Side-chain substitutions in a minibinder against a head decoration protein

The target is a bacterial head decoration protein with the sequence: MTARGFRSSGEYTPDNLFAGEFPSVQRMETIVGGKYKRGTVLGKITESGSYKICEKTDTDGSEKPVAILAEDIDAKLTEVKAAVYHAGEFNFNALIYGKSFDEDSIREAFQSSCAIFLRKNQEA

The starting minibinder has the sequence: SSESAAERARREREERERRRREAMKTYRNAIEYYTKELARGESPDVEETRELIRMSKENLRKAEAQQ

Computed backbone of the complex, before any changes:
Amino acid sequence: MTARGFRSSGEYTPDNLFAGEFPSVQRMETIVGGKYKRGTVLGKITESGSYKICEKTDTDGSEKPVAILAEDIDAKLTEVKAAVYHAGEFNFNALIYGKSFDEDSIREAFQSSCAIFLRKNQEA
Amino acid sequence: SSESAAERARREREERERRRREAMKTYRNAIEYYTKELARGESPDVEETRELIRMSKENLRKAEAQQ
Repeated sequence: MTARGFRSSGEYTPDNLFAGEFPSVQRMETIVGGKYKRGTVLGKITESGSYKICEKTDTDGSEKPVAILAEDIDAKLTEVKAAVYHAGEFNFNALIYGKSFDEDSIREAFQSSCAIFLRKNQEA
Repeated sequence: SSESAAERARREREERERRRREAMKTYRNAIEYYTKELARGESPDVEETRELIRMSKENLRKAEAQQ
């Protein structure tokens, strides 16, 4: 018997990032600029091609949400290569993003410019 | 720097084209996936799933028209 019910994506397990079984597309990317957890919304620095957490106040290209970090990493002191999702179906409630963003702006960025699908969370 | 501006522009164009092609493939897959989900009665939210299909079709058409 599987626990595929309403709660499996919200409070069931530590790995609640996926919202369903739609296949993800991931690649190894260079991460910079901080210590980040799985589910962090990333933007890409245009000049270097490296990824860091999105903040609307940035102007180097990384202010545009384009990807989701697939694993915990620590890139505070040096860049780190890590798995990054470029497409898939994700639980919005598990995403981590900078305070400069809100739910509407994250949804718009992903649904209008990349193939990252977000499901509505459900209450208990 | 200003000397690498041409290289950066080419890299940005190449990356945009790659992401567009990847997105198109994913939108095609999503349309099929969500359509099957509805047909099987497995959608957790039918209206949300229909909207995901509609948006995927729209974005696919836009991407195809842009090259």

All structures and binding outcomes described here are computed predictions, with no measured affinities behind them.

The first variant combines Ala30Thr and Tyr34Lys in the binder's first helix. Ala30 rests against target Phe22 and Phe117, while Tyr34 lies against target Phe117 and Glu89 and hydrogen-bonds to the latter. The pair is predicted to bind more loosely than the parent sequence (the best design so far) and is set aside. No reliable bound arrangement emerges. Crowding at position 30 or loss of the tyrosine could each be responsible.

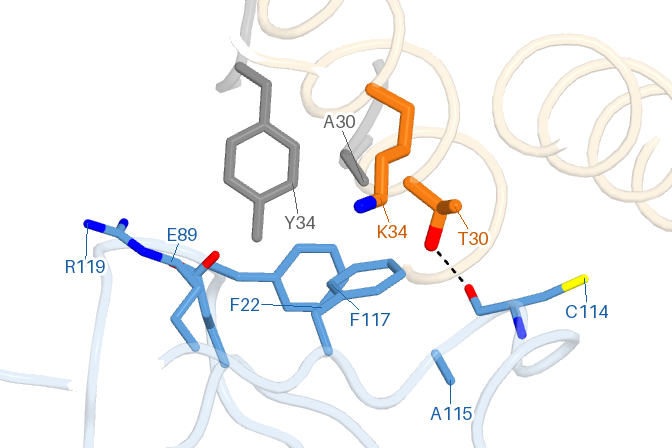
Ala30Thr and Tyr34Lys, with old side chains in gray, new ones in orange and target residues, including Phe22, Glu89 and Phe117, in blue. Here and below, any dashes link polar atoms that lie close in one sampled model; the description keeps to bonds found in a majority of the models.

Glu12Leu replaces a first-helix glutamate that has no consistent contact with the target. The variant brings neither gain nor loss in predicted binding, and the parent sequence stands. The leucine also finds no steady partner, which probably explains the indifference.

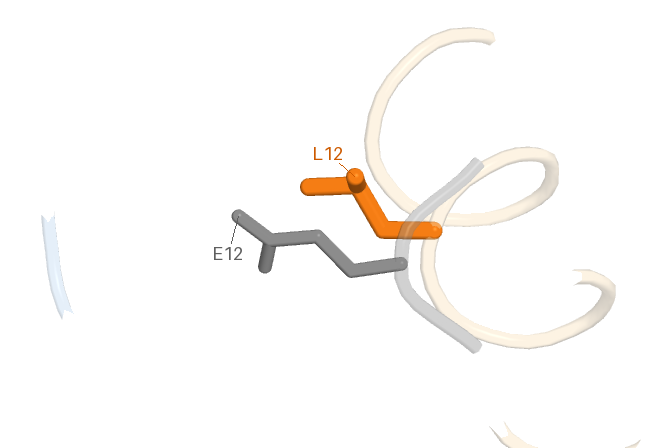
Glu12Leu, with the earlier binder superimposed on the new pose and no target residue near enough to draw.

Glu48Met alters a second-helix residue that lies along target Arg119 and forms a salt bridge with it. When this mutation is made, predicted binding falls sharply, so Glu48 stays. The binder can no longer be placed with confidence. Methionine offers a flexible chain but no charge, suggesting that the ion pair matters here.

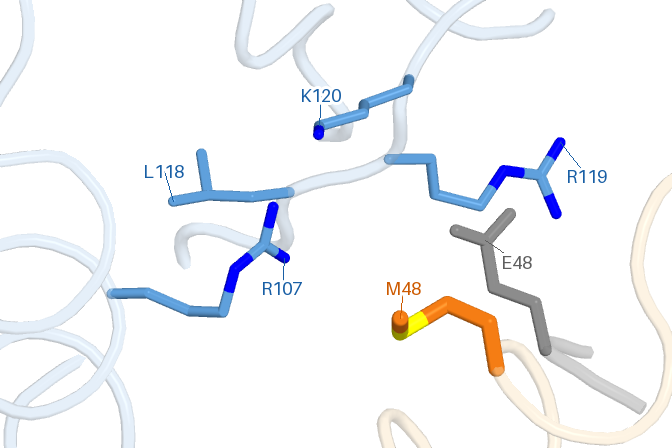
Glu48Met beside target Arg107, Leu118, Arg119 and Lys120.

Tyr27Ile and Glu48Leu change both helices together. Tyr27 hydrogen-bonds to the backbone of target Cys114 and contacts target Ala115 and Phe117, while Glu48 pairs with target Arg119. The combination is expected to bind less tightly than the parent sequence and is not retained. Its position on the target is uncertain. Neither aliphatic replacement can supply the original polar interaction, but their effects cannot be separated.

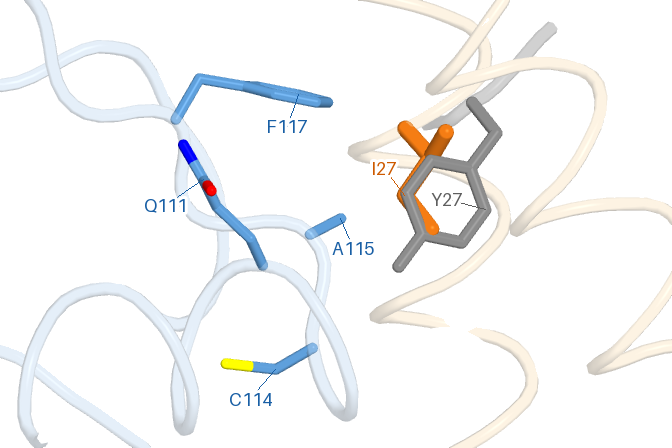
Tyr27Ile, with the variant superimposed on the earlier pose, near target Gln111, Cys114, Ala115 and Phe117.

Arg11His falls early in the first helix, where the arginine makes no lasting contact with the target. This variant leaves computed binding about level and is not carried forward. Histidine is similarly unengaged, so the position appears to contribute little to the interface.

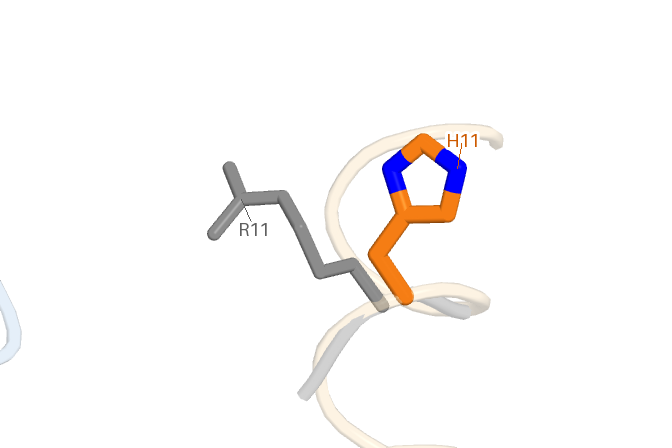
Arg11His, with the earlier binder overlaid on the new pose and no target residue within drawing range.

Arg16Glu and Lys25Arg alter two first-helix residues, neither in steady contact with the target. With both mutations made, predicted binding rises, and the variant becomes the parent sequence. Neither new side chain gains a stable partner, so direct contacts do not explain the result. The charge reversal might influence how the helix approaches the target, but neither mutation can be credited alone.

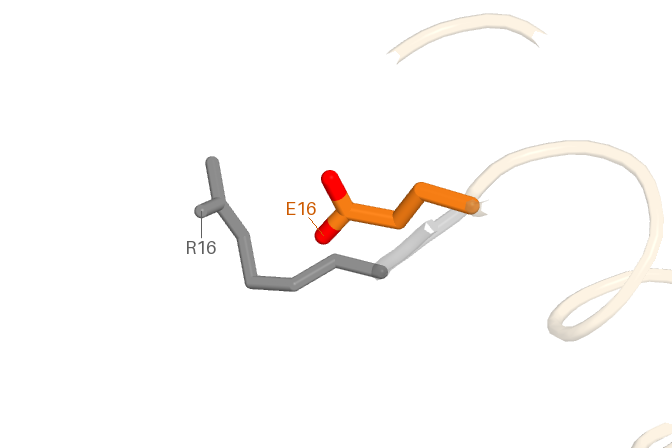
Arg16Glu, with no target residue close enough to be shown.

Thr26Phe acts on a first-helix threonine that sits against target Phe22 and Ala115. The mutation is predicted to loosen binding greatly, and the threonine is kept. No dependable model of the complex results. Although the neighbors are hydrophobic, a phenyl ring is probably too large for the space between them and the helix.

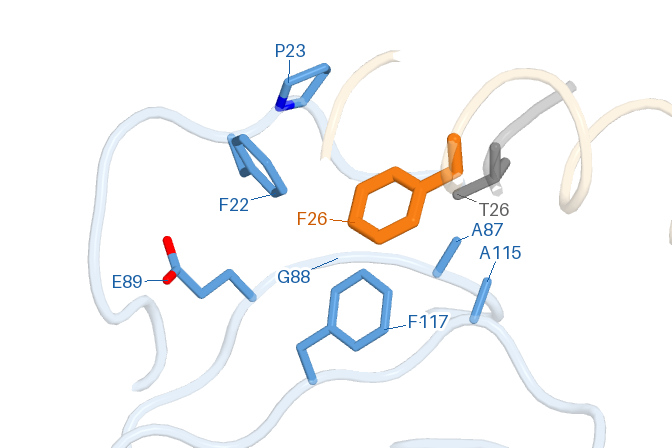
Thr26Phe among target residues including Phe22, Pro23, Ala115 and Phe117.

Glu12Leu is now made in the updated parent sequence, where Glu12 forms a salt bridge with target Lys44. The variant is predicted to bind better and is kept as the new parent sequence. Leu12 gives up the ion pair and settles against Ser48 in a target loop. The mutation was neutral earlier, so its value probably depends on this end of the helix lying within reach of the target.

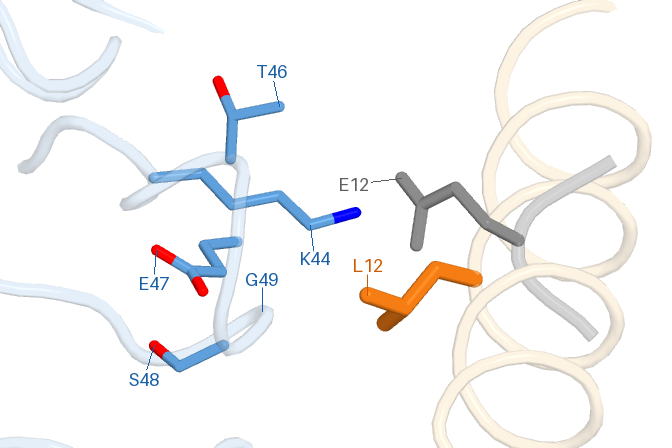
Glu12Leu near target Lys44, Thr46, Glu47, Ser48 and Gly49.

Leu52Lys changes a second-helix leucine that touches target Phe117 and Arg119. On making this mutation, modelled binding drops steeply, and the variant is discarded. Lys52 still touches Phe117, forms a salt bridge with target Glu89 and hydrogen-bonds to the backbone of target Leu118, but it also brings positive charge close to Arg119. Binder Glu48 loses its contacts with Arg119 and the target Lys120 backbone, pairing with target Arg107 instead. The disruption around Arg119 seems to outweigh the added polar contacts.

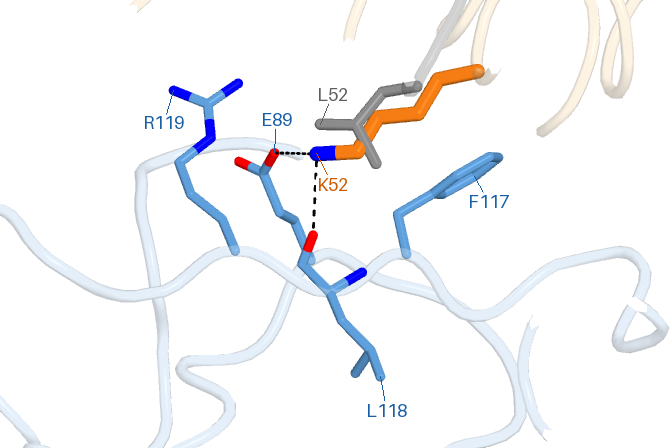
Leu52Lys with target Glu89, Phe117, Leu118 and Arg119.

Arg19Tyr replaces a first-helix arginine that only grazes target Tyr51, Val66 and His86. Binding is predicted to be tighter, and the mutation joins the parent sequence. Tyr19 lies against target Arg27 and His86 and hydrogen-bonds to target Glu29. Elsewhere, binder Leu12 reaches target Gly49, and binder Glu15 pairs with target Lys44 while approaching the like-charged Glu29; binder Leu52 loses contact with target Arg119. The ring probably suits these target strands because it provides packing and a hydroxyl without placing positive charge near Arg27.

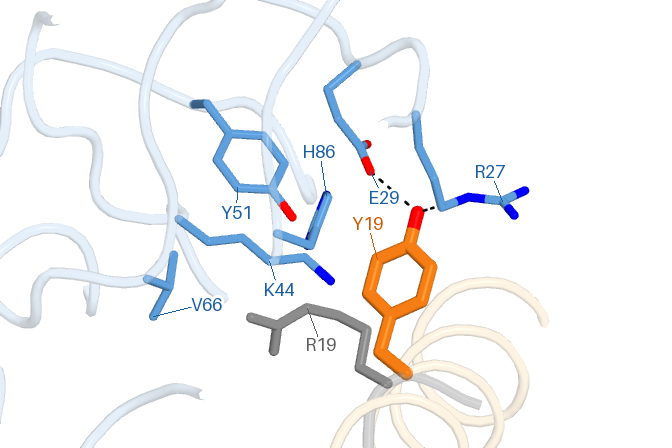
Arg19Tyr facing target residues including Arg27, Glu29, Tyr51 and His86.

Tyr34Ile exchanges the tyrosine that contacts target Phe117 and hydrogen-bonds to target Glu89. The variant is dropped, as its predicted binding is far weaker. Its binding geometry is unresolved. Isoleucine is shorter and has neither ring nor hydroxyl, suggesting that hydrophobicity alone is insufficient here.

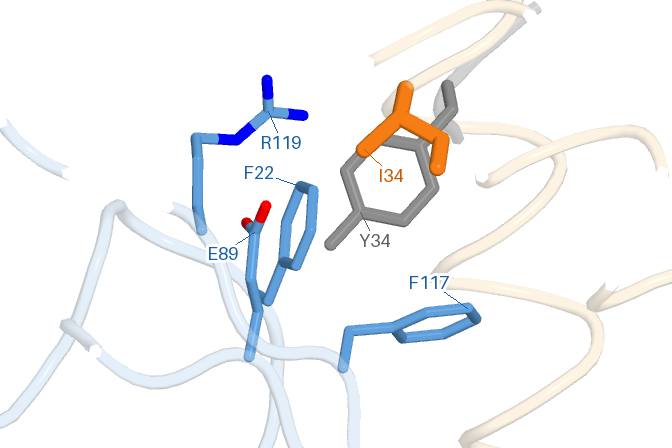
Tyr34Ile near target Phe22, Glu89, Phe117 and Arg119.

Thr49Tyr concerns a second-helix threonine that hydrogen-bonds to target Arg119. With tyrosine in its place, predicted binding goes down, and the parent sequence is unchanged. Tyr49 leans on Arg119 without the hydrogen bond. Binder Asp45 gains a salt bridge to that arginine, but binder Glu37 loses its own, and binder Tyr34 parts from target Phe117. The larger side chain apparently unsettles the surrounding interactions.

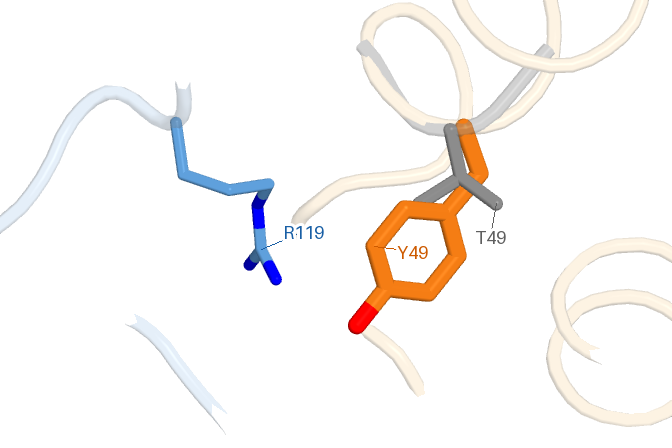
Thr49Tyr next to target Arg119.

Glu15Asp and Ala30Pro both lie in the first helix. Glu15 pairs with target Lys44 near target Glu29, and Ala30 meets target Phe22 and Phe117. The double mutation is expected to bind much more loosely than the parent sequence and is rejected. No trustworthy pose is obtained. Proline lacks the amide hydrogen needed within a helix and may distort this one, although the shorter acid at position 15 could also contribute.

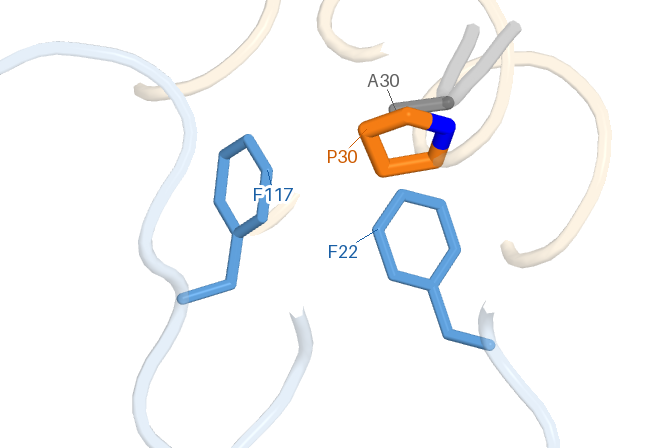
Ala30Pro opposite target Phe22 and Phe117.

Glu48Phe replaces the glutamate that pairs with target Arg119 and, in this parent sequence, also hydrogen-bonds to the target Lys120 backbone. The variant binds far worse in prediction and is dropped. Its contacts cannot be assigned reliably. Methionine, phenylalanine and leucine (the last alongside another mutation) all remove the carboxylate, whose loss is the simplest shared explanation.

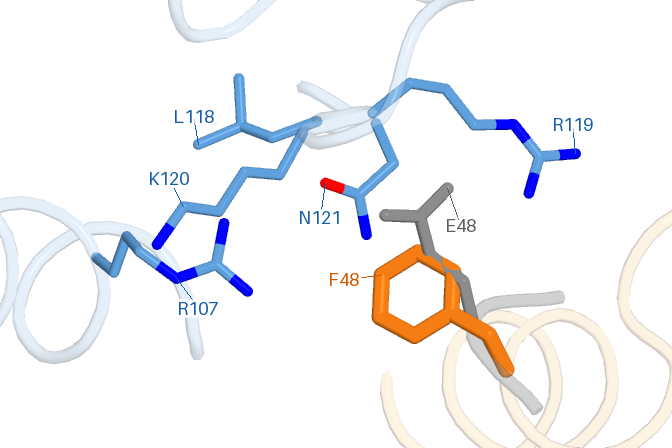
Glu48Phe, with the variant overlaid on the earlier pose, near target residues including Arg107, Arg119 and Lys120.

Tyr34Lys, here on its own, replaces the ring lying against target Glu89 and Phe117. When it is introduced, computed binding declines severely, so Tyr34 remains. The complex is again poorly defined. Lysine could in principle pair with Glu89, but like isoleucine it apparently cannot replace the combination of aromatic packing and a hydrogen bond.

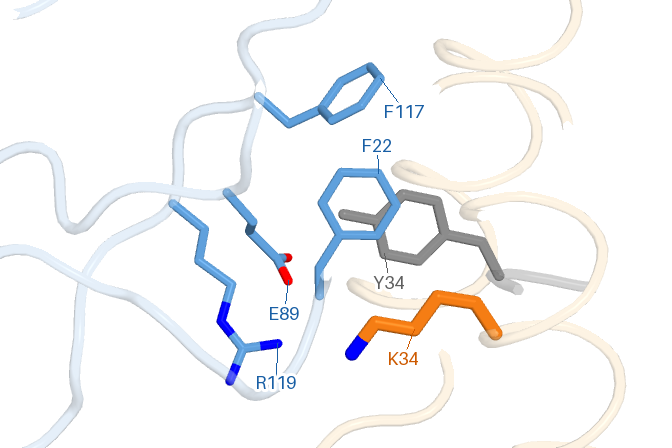
Tyr34Lys alongside target Phe22, Glu89, Phe117 and Arg119.

Glu37Gln neutralizes a first-helix glutamate that forms a salt bridge with target Arg119 while lying near target Glu89. Predicted binding is essentially indistinguishable from that of the parent sequence, which is retained. Gln37 hydrogen-bonds to Arg119, and relief of the repulsion from Glu89 may offset the lost ion pair.

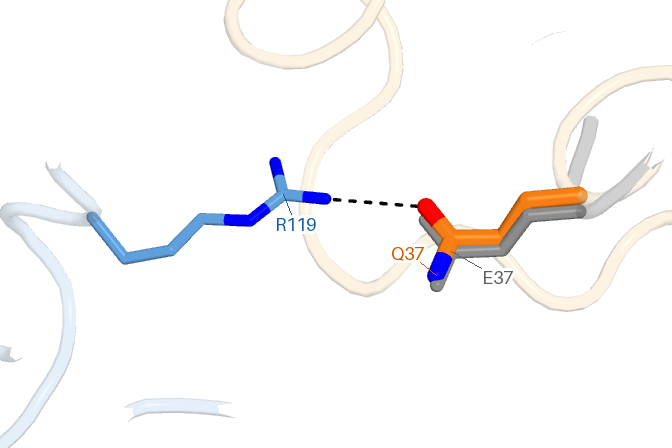
Glu37Gln beside target Arg119.

The best design overall carries Glu12Leu, Arg16Glu, Arg19Tyr and Lys25Arg. Its interface is modelled with confidence, and it is predicted to bind far better than the starting design. Its sequence is: SSESAAERARRLREEEERYRREAMRTYRNAIEYYTKELARGESPDVEETRELIRMSKENLRKAEAQQ

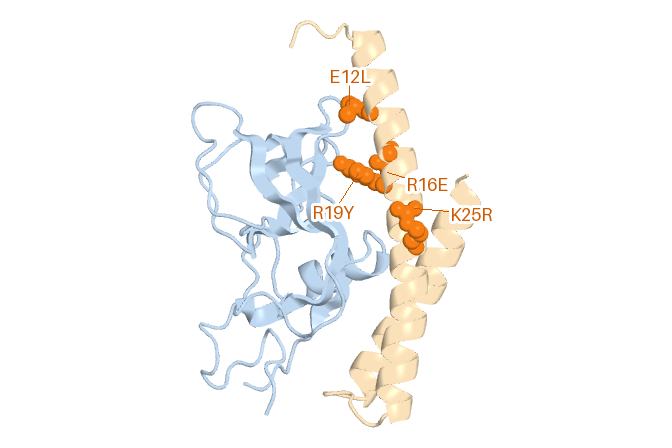
The whole final complex, with the target in pale blue, the binder in pale orange and side chains that differ from the start as orange spheres.

Taken together, the predictions favor a binder that covers target Phe22, Ala115 and Phe117 with compact side chains flanked by aromatic ones. Binder Thr26 and Ala30 supply the close fit, and Tyr34 adds a ring and a hydrogen bond to target Glu89. Binder Tyr27 hydrogen-bonds to the backbone of target Cys114 and Ala115, although it and Ala30 are tested only in double mutations. Around target Arg119, the preferred binder residues are an acid at position 48, a small hydrogen-bonding residue at 49 and either glutamate or glutamine at 37, with a hydrophobic residue at 52 against target Phe117.

The predicted gains come from earlier in the first helix. They favor tyrosine at binder position 19, against target Arg27, Glu29 and His86, and leucine at 12, against target Ser48 and Gly49, once binder Glu16 and Arg25 are present. In the final model, binder Glu15 and Glu16 both pair with target Lys44. The predictions argue against bulky rings at binder positions 26 and 49, positive charge at 52, removal of the Tyr34 ring or Glu48 carboxylate and, less certainly, proline at 30.